Q: What is the target, and where does the binder sit on it?

Target: MRILPTVYKAKSEIARLEKYVFLAESYGEQTLEKQIIKHYAYIGSISKTVAHLNEKRANEGLAPIELSYAKEVIQSKPADALHRMVRTRYRQKMRHLQY

Starting antibody Fv: VH: EVKLEESGGGLVQPGGSMKLSCAASGFSIEYEEIDWVRQSPEKGLEWVAEIKNKYNNFAIHYAESVKGRFTVSRDDSKSSVYLQMNSLRAEDTGIYYCSGGRGAYWGQGTLVTVSA VL: QVVLTQSPGIMSASPGEKVTITCSASSSVYSMYWFQQKPGTSPKLWIYSTSNLVSGVPARFRGSGSGTSYSLTISRMEAEDAATYYCQQKTYYPKTFGGGTKLEIK

Predicted complex (target, then binder):
């Protein structure tokens, strides 16, 4: 991100990011899977997401989530647009580690 | 099921005070920005106030018509947002909604009537 | 503050007609939001960030515009589309709504 994009590319990225923000902020947490997806969108690290959720779950008397389960949820077939976006980010991060 | 529910409305005399509550269920309000919006036949929909989430330092904004008279607050441990209304005027009469999810969630509204 | 002027205030359309509702801003905004409201119910977000349909909104709806001029279009009016539609800007505080457009079925 060292080069300022052209105006048209910048407008396109703004539109994409606005959609992403809306989807995350309007995302429900009715299920554990949705909780994982939403909190991962905000936190950006699956391990930190699991730690955050487990802190909340302990306060509610719920069993902790395993990291492997959260990874499985993120990588599973997308149930919705936000799930697809965060899965894409996860896969890009994994591919980037190969550079 | 995601749900927002307002309560606390009723009849109040001009100059009086009232506190509205907005209770969320089916989701954590940790990430929510909550707006209060009111509706009347004369003015239609009117934005009243916004309280942002903890990641935005709980920043608060008010409509000019209510600044100094209304105070918004939140208690994330109770999944609730509050609107304290003081020095009420006839023009504050309306149905008060809380709204989250950038407008995707609205409660059913609570009626506030300011009349002598 | 940014004043939103909706036009028309009230309109009627026959089934199958194309409907266009406009929202004019007193100064430029980055995007527009649209709400549908039926009597006795809360407003429902219908279109976000100018052109994105909320999940479950029929594909016959379209949002468009930029700057000071925005619109909501229904390609083919249906009876269930009769409602009041409001535009909203969130670019500048205070957030503001348009005065509403009551859409009736003929």
């Amino acid at each position: 991100m060292r080069i300022l994009p052209t105006v048209y590319k910048a407008k396109s990225e703004i539109a994409r990011l606005e959609k992403y923000v809306f989807l995350a902020e309007s995302y429900g947490e009715q299920t554990l899977e949705k909780q994982i997806i939403k909190h991962y969108a905000y936190i950006g690290s699956i391990s930190k997401t699991v730690a955050h959720l487990n802190e909340k779950r302990a306060n509610e008397g719920l069993a902790p989530i395993e990291l492997s389960y959260a990874k499985e949820v993120i990588q599973s077939k997308p149930a919705d647009a936000l799930h697809r976006m965060v899965r894409t980010r996860y896969r890009q991060k994994m591919r980037h580690l190969q550079y | 099921e995601v749900k927002l529910e307002e309560s606390g409305g009723g009849l109040v005399q001009p100059g009086g005070s009232m506190k509205l509550s907005c209770a969320a269920s089916g989701f954590s309000i940790e990430y929510e920005e909550i707006d209060w919006v009111r509706q009347s036949p004369e003015k239609g929909l009117e934005w009243v106030a916004e309280i942002k989430n903890k990641y935005n330092n709980f920043a608060i904004h008010y409509a000019e018509s209510v600044k100094g008279r209304f105070t918004v607050s939140r208690d994330d441990s109770k999944s609730s947002v509050y609107l304290q209304m003081n020095s009420l005027r006839a023009e504050d009469t309306g149905i008060y909604y809380c709204s989250g999810g950038r407008g995707a969630y609205w409660g059913q509204g609570t009626l506030v009537t300011v009349s002598a | 503050q940014v004043v939103l002027t909706q036009s028309p205030g009230i309109m009627s359309a026959s089934p199958g007609e194309k409907v266009t509702i406009t929202c004019s801003a007193s100064s430029s905004v980055y995007s527009m939001y649209w709400f549908q409201q039926k009597p006795g119910t809360s407003p429902k977000l219908w279109i976000y960030s100018t052109s994105n349909l909320v999940s479950g909104v029929p594909a016959r709806f379209r949002g468009s515009g930029s700057g000071t001029s925005y619109s909501l279009t229904i390609s083919r009016m249906e009876a269930e589309d009769a409602a009041t539609y409001y535009c909203q800007q969130k670019t500048y505080y205070p957030k503001t709504f348009g005065g509403g457009t009551k859409l009736e079925i003929k």

A: It is a DUF2533 domain-containing protein from Bacillales. The site is mostly helical, taking in target F22, E25, S26, K38, H39, Y42, H52 and K56. All structures and effects here are computed predictions, with no binding measurements behind them. Binder residues are marked VH or VL and numbered sequentially along each chain.

Q: What is the expected outcome of VH Y31E, G101S and Y105L?

A: Binding is likely impaired relative to the start, which remains the running best. VH Y31 lies against target K38, H39 and Y42 and hydrogen-bonds to H39, while VH Y105 bonds to the target S26 backbone. Losing those rings may matter, but the variant has no reliable placement.

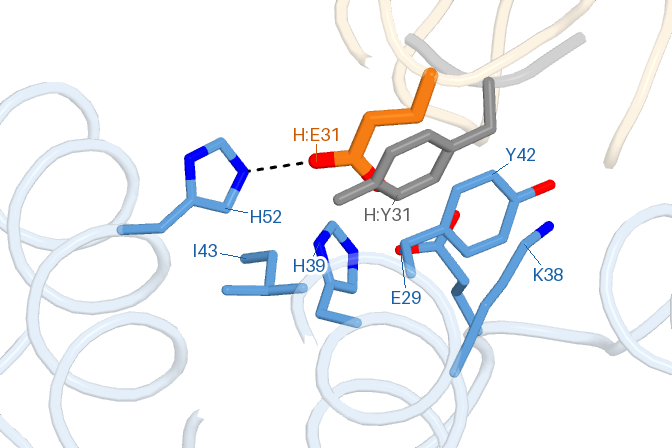
VH Y31E near target K38, H39 and Y42, with the old side chain gray, the new orange and the target blue. Each close-up shows one of several predicted models, with close polar atoms joined by dashes; only those that persist from model to model count as bonds in the text.

Q: I only have budget for improvements. Does VH E30Y qualify?

A: It doesn't; predicted binding goes down. VH E30, in CDR-H1, hydrogen-bonds to target H52 and forms a salt bridge with K56. Tyrosine's position is uncertain, and presumably nothing in this background makes up for the lost charge pair.

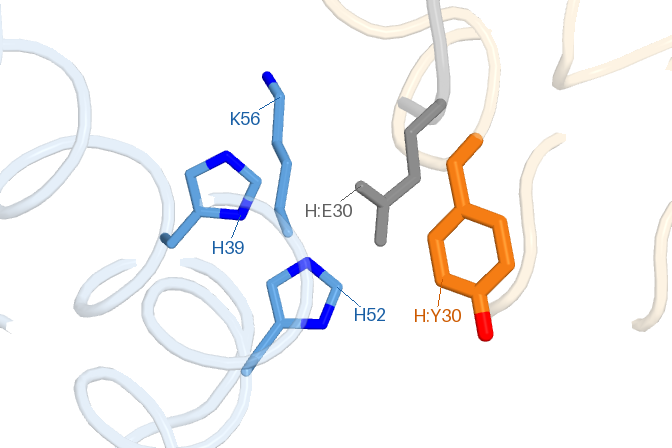
VH E30Y beside target H39, H52 and K56.

Q: Do VH F27Y and S28R with VL Y48R hold the target more tightly?

A: Seemingly not; the modelled grip loosens. VH F27 grazes target E29, VH S28 hydrogen-bonds to target K56, and framework VL Y48 rests on target F22. Arginine might suit neither the nearby lysine nor the aromatic patch, though no dependable pose shows this.

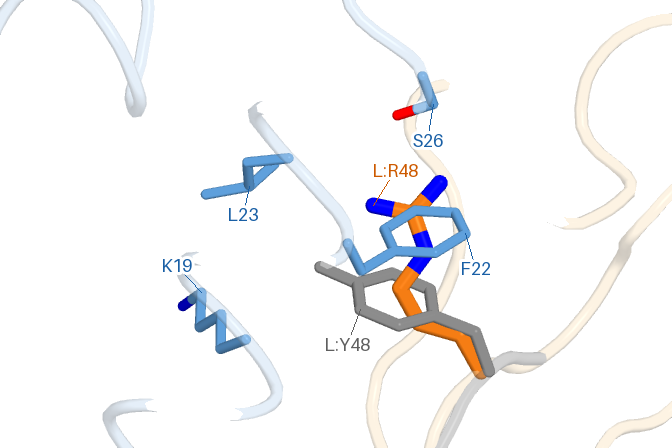
VL Y48R, overlaid on the earlier design's pose, near target K19 and F22.

Q: Does the variant with VH K52Q, N53S and N56D lose or gain affinity?

A: It loses predicted affinity and cannot be placed with confidence. None of the original CDR-H2 residues touches the target steadily, so contacts don't explain the loss.

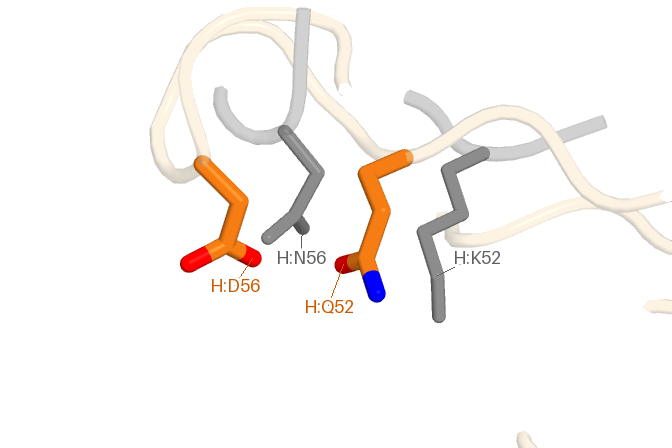
VH N56D and K52Q, with no target residue close enough to draw.

Q: What happens with VH G101K and VL S49P?

A: Computed affinity falls, and the pose is unresolved. VH G101 in CDR-H3 only brushes target F22, E25 and S26, as VL S49 in CDR-L2 does target E18. Added bulk or proline's rigid backbone could distort these loops.

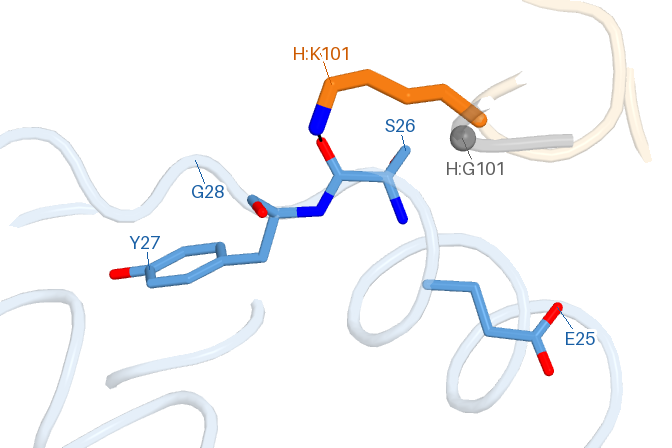
VH G101K near target E25, S26 and Y27.

Q: Is VH G26A with Y105F worth pursuing?

A: Yes, it is predicted to bind better and becomes the running best. VH A26 skims target E29 and Q30, as glycine does. VH F105 stays against target S26 but lacks the hydroxyl that bonds to its backbone. These contacts don't account for the gain, and neither substitution is tested alone.

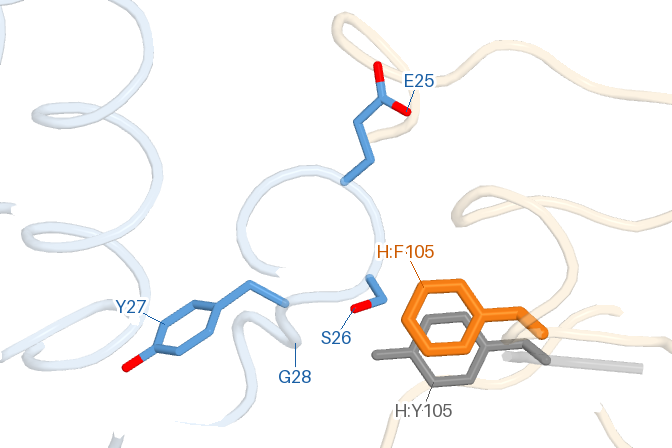
VH Y105F beside target E25 and S26.

Q: How should VH S28N, E30D and F105Y compare with that running best?

A: Binding is likely much impaired, with no trustworthy pose. VH S28 makes only glancing contact here, and tyrosine at VH 105 restores the starting residue. The shorter aspartate may miss target H52 and K56, which VH E30 reaches, but the step doesn't isolate it.

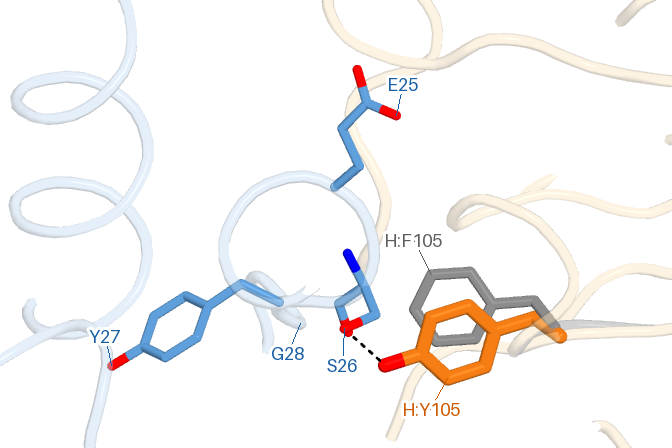
VH F105Y near target S26 and Y27.

Q: Do VH E32Y, G101K and R102N earn a place in my budget?

A: They don't; predicted binding drops sharply. The step removes the charges behind the salt bridges from VH E32 to target K38 and from VH R102 to target E25. That arginine also lies along target V21 and F22. Where the replacements sit is unclear.

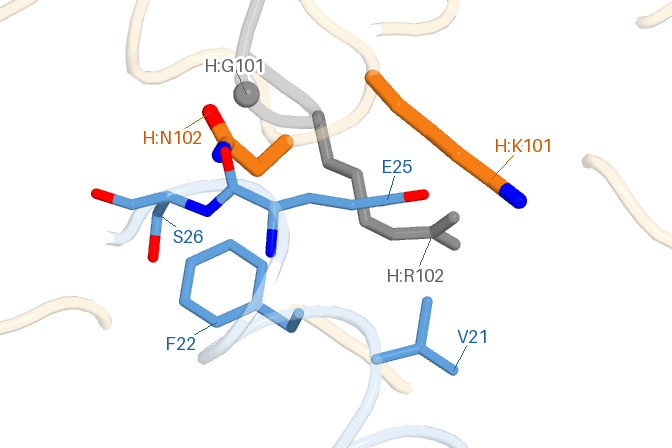
VH R102N and G101K near target V21, F22 and E25.

Q: Does VH F105W with VL Y48M tighten the hold?

A: Seemingly not; the modelled hold is far looser, with no settled pose. Tryptophan may be too large where VH F105 meets target S26, and methionine may cover target F22 less well than the VL Y48 ring.

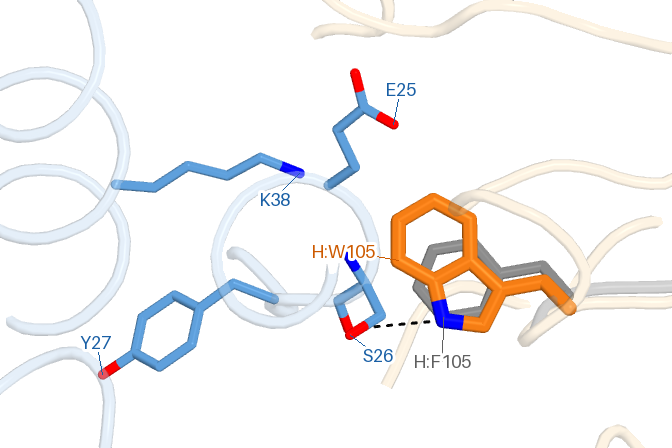
VH F105W near target E25, S26 and K38.

Q: Is affinity lost or gained with VH E32L, G101K and A104S?

A: A large loss is predicted. VH E32's pairing with target K38 goes, VH 101 grows bulky, and VH A104, which nestles against target S26, turns polar. Without a credible pose, any of these could be responsible.

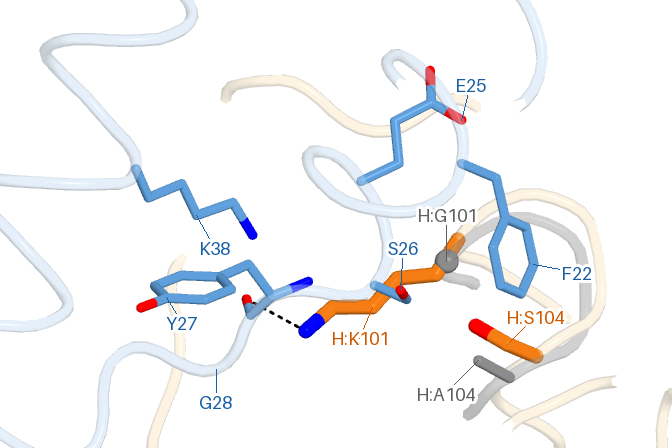
VH G101K and A104S near target F22, E25 and S26.

Q: What happens when VH Y31L and A104G are introduced?

A: Expected affinity falls steeply. Leucine cannot reproduce VH Y31's hydrogen bond to target H39 and may fit differently against Y42, while glycine removes the methyl touching target S26. Poorer packing is plausible, though the new geometry is uncertain.

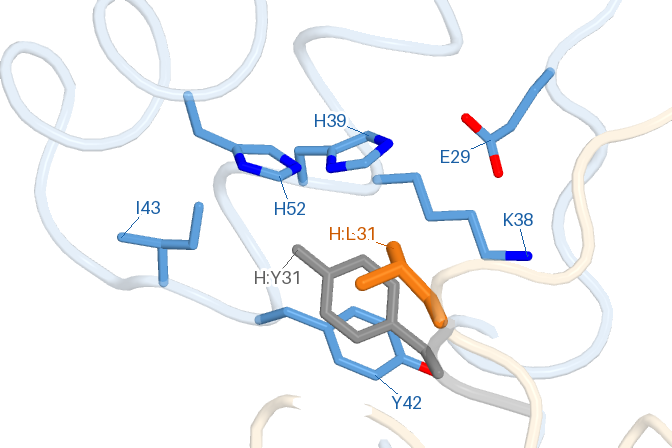
VH Y31L beside target H39 and Y42.

Q: Is VH E32N alone worth pursuing?

A: Yes, predicted binding improves, and it is carried forward. The salt bridge to target K38 gives way to faint contact with E25 and K38, and VH F27 stops leaning on target E29. Shedding a negative charge near target E25 may outweigh those losses. Tyrosine and leucine shed it too, but their companion substitutions cloud the comparison.

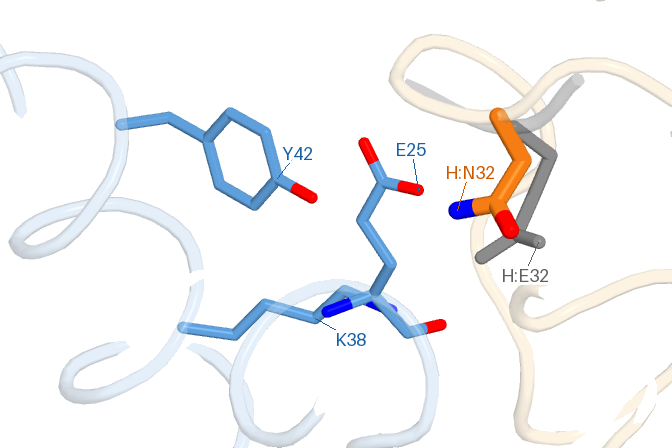
VH E32N near target E25, K38 and Y42.

Q: What is expected of VH E30Y, Y31M and Y55F?

A: Binding is likely improved, giving a new running best. VH Y30 keeps a hydrogen bond to target H52 but gives up the K56 salt bridge. Flexible VH M31 fits against target K38, H39 and Y42. In CDR-H2, VH F55 settles on target Y42 and I43, where tyrosine has no stable contact. VH N32 also gains hydrogen bonds to target E29 and K38, and VL S49 meets target E18. Since VH E30Y fares worse alone in the starting design, it probably depends on context, perhaps the added nonpolar packing.

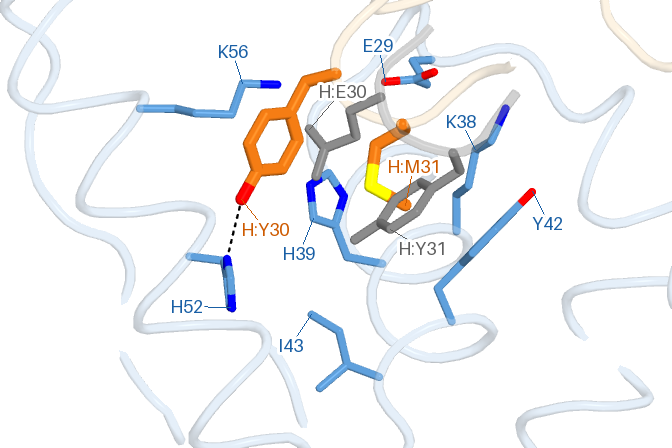
VH Y31M and E30Y among target H39, Y42, H52 and K56.

Q: Do VH S28E, R102S and F105Y qualify as an improvement?

A: They do; computed binding goes up, and all are kept. VH E28 retains a backbone hydrogen bond to target E29 and forms a salt bridge with K56, which may offset sitting close to E29's like charge. VH S102 still touches target F22 and replaces the E25 salt bridge with a hydrogen bond. VH Y105 regains its bond to the target S26 backbone. Meanwhile, VH Y30 shifts its hydrogen bond from target H52 to H39, and VH K54 comes against target H52.

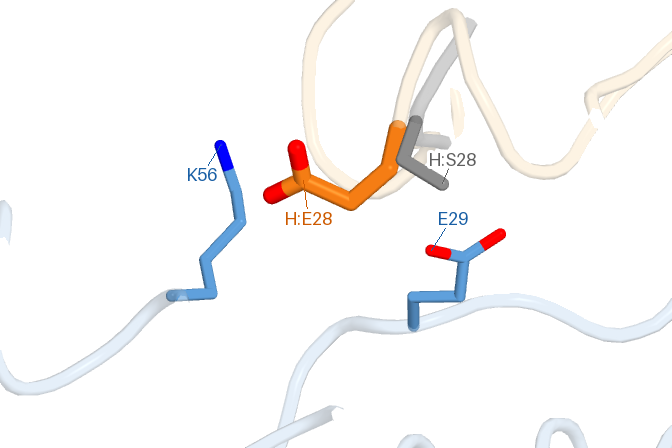
VH S28E with target E29 and K56.

Q: Does VL Y48F grip more tightly?

A: Seemingly not; the modelled grip is similar, so tyrosine stays. Either ring covers target K19 and F22, suggesting that the hydroxyl adds little. VH M31 picks up contact with target E29, without evident benefit.

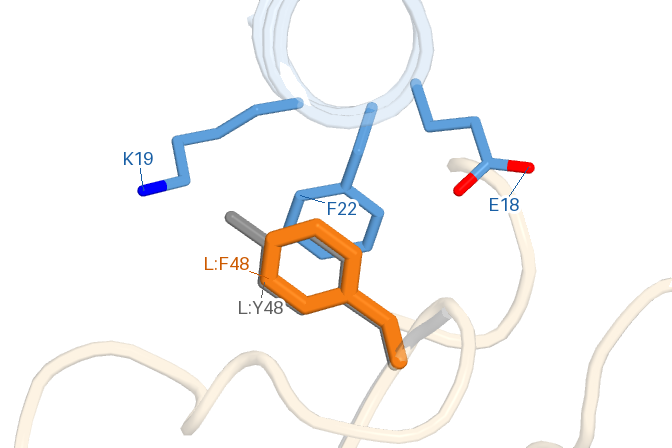
VL Y48F beside target E18, K19 and F22.

Q: Do VH A26M and G101K with VL Y48H lose or gain affinity?

A: They lose predicted affinity, and the running best stands. VH A26 by now bonds backbone to backbone with target E29 and touches Q30, whereas methionine makes no lasting contact. VH K101 reaches target S26, bonds to the Y27 backbone and pairs with E29, but sits near positive K38. VL H48 keeps target F22 and loses K19. VH E28 and Y105 lose their hydrogen bonds to target E29 and S26, and VH E33 nears like-charged target E25. These costs apparently exceed the gains, which include VH F55 reaching target H39 and H52.

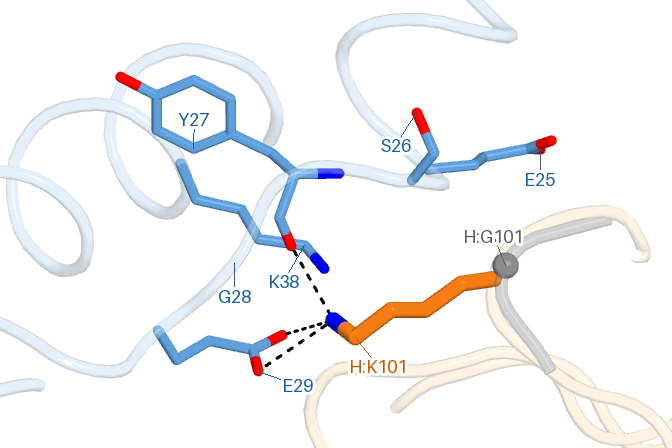
VH G101K among target S26, Y27, E29 and K38.

Q: Which design is best overall?

A: The one carrying VH G26A, S28E, E30Y, Y31M, E32N, Y55F and R102S, with VH 105 back at tyrosine and VL unchanged. It is predicted to bind far better than the start, with a confidently modelled interface.

Its sequence: VH: EVKLEESGGGLVQPGGSMKLSCAASAFEIYMNEIDWVRQSPEKGLEWVAEIKNKFNNFAIHYAESVKGRFTVSRDDSKSSVYLQMNSLRAEDTGIYYCSGGSGAYWGQGTLVTVSA VL: QVVLTQSPGIMSASPGEKVTITCSASSSVYSMYWFQQKPGTSPKLWIYSTSNLVSGVPARFRGSGSGTSYSLTISRMEAEDAATYYCQQKTYYPKTFGGGTKLEIK

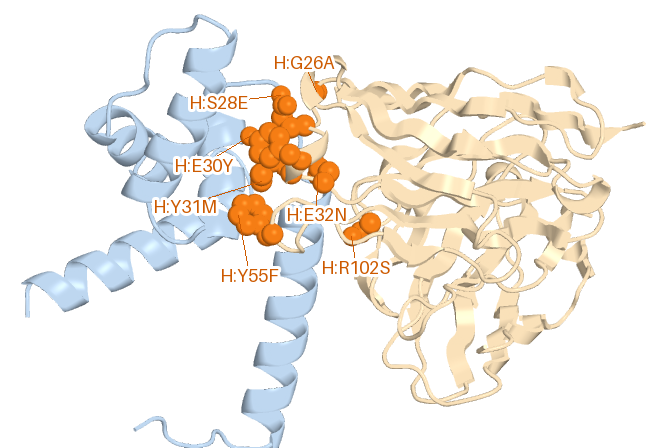
The final complex, with the target pale blue, the binder pale orange and the side chains that differ from the start as orange spheres.

Q: What does this target want from a binder?

A: The predictions favor a closely fitted CDR-H1: small VH A26 by target E29 and Q30, acidic VH E28 facing target K56, aromatic VH Y30 by target H39 and H52, flexible VH M31 on target K38, H39 and Y42, and neutral, polar VH N32 linking target E29 and K38. They also favor rings at VH 55 against target Y42 and I43, at VH 105 against target S26, and at VL 48 against target K19 and F22. VH K54 and S102 supply hydrogen bonds to target H52 and E25, respectively.

They disfavor variants that enlarge VH G101, replace VH A104, or put arginine, methionine or histidine at VL 48, although each of these appears only alongside other substitutions.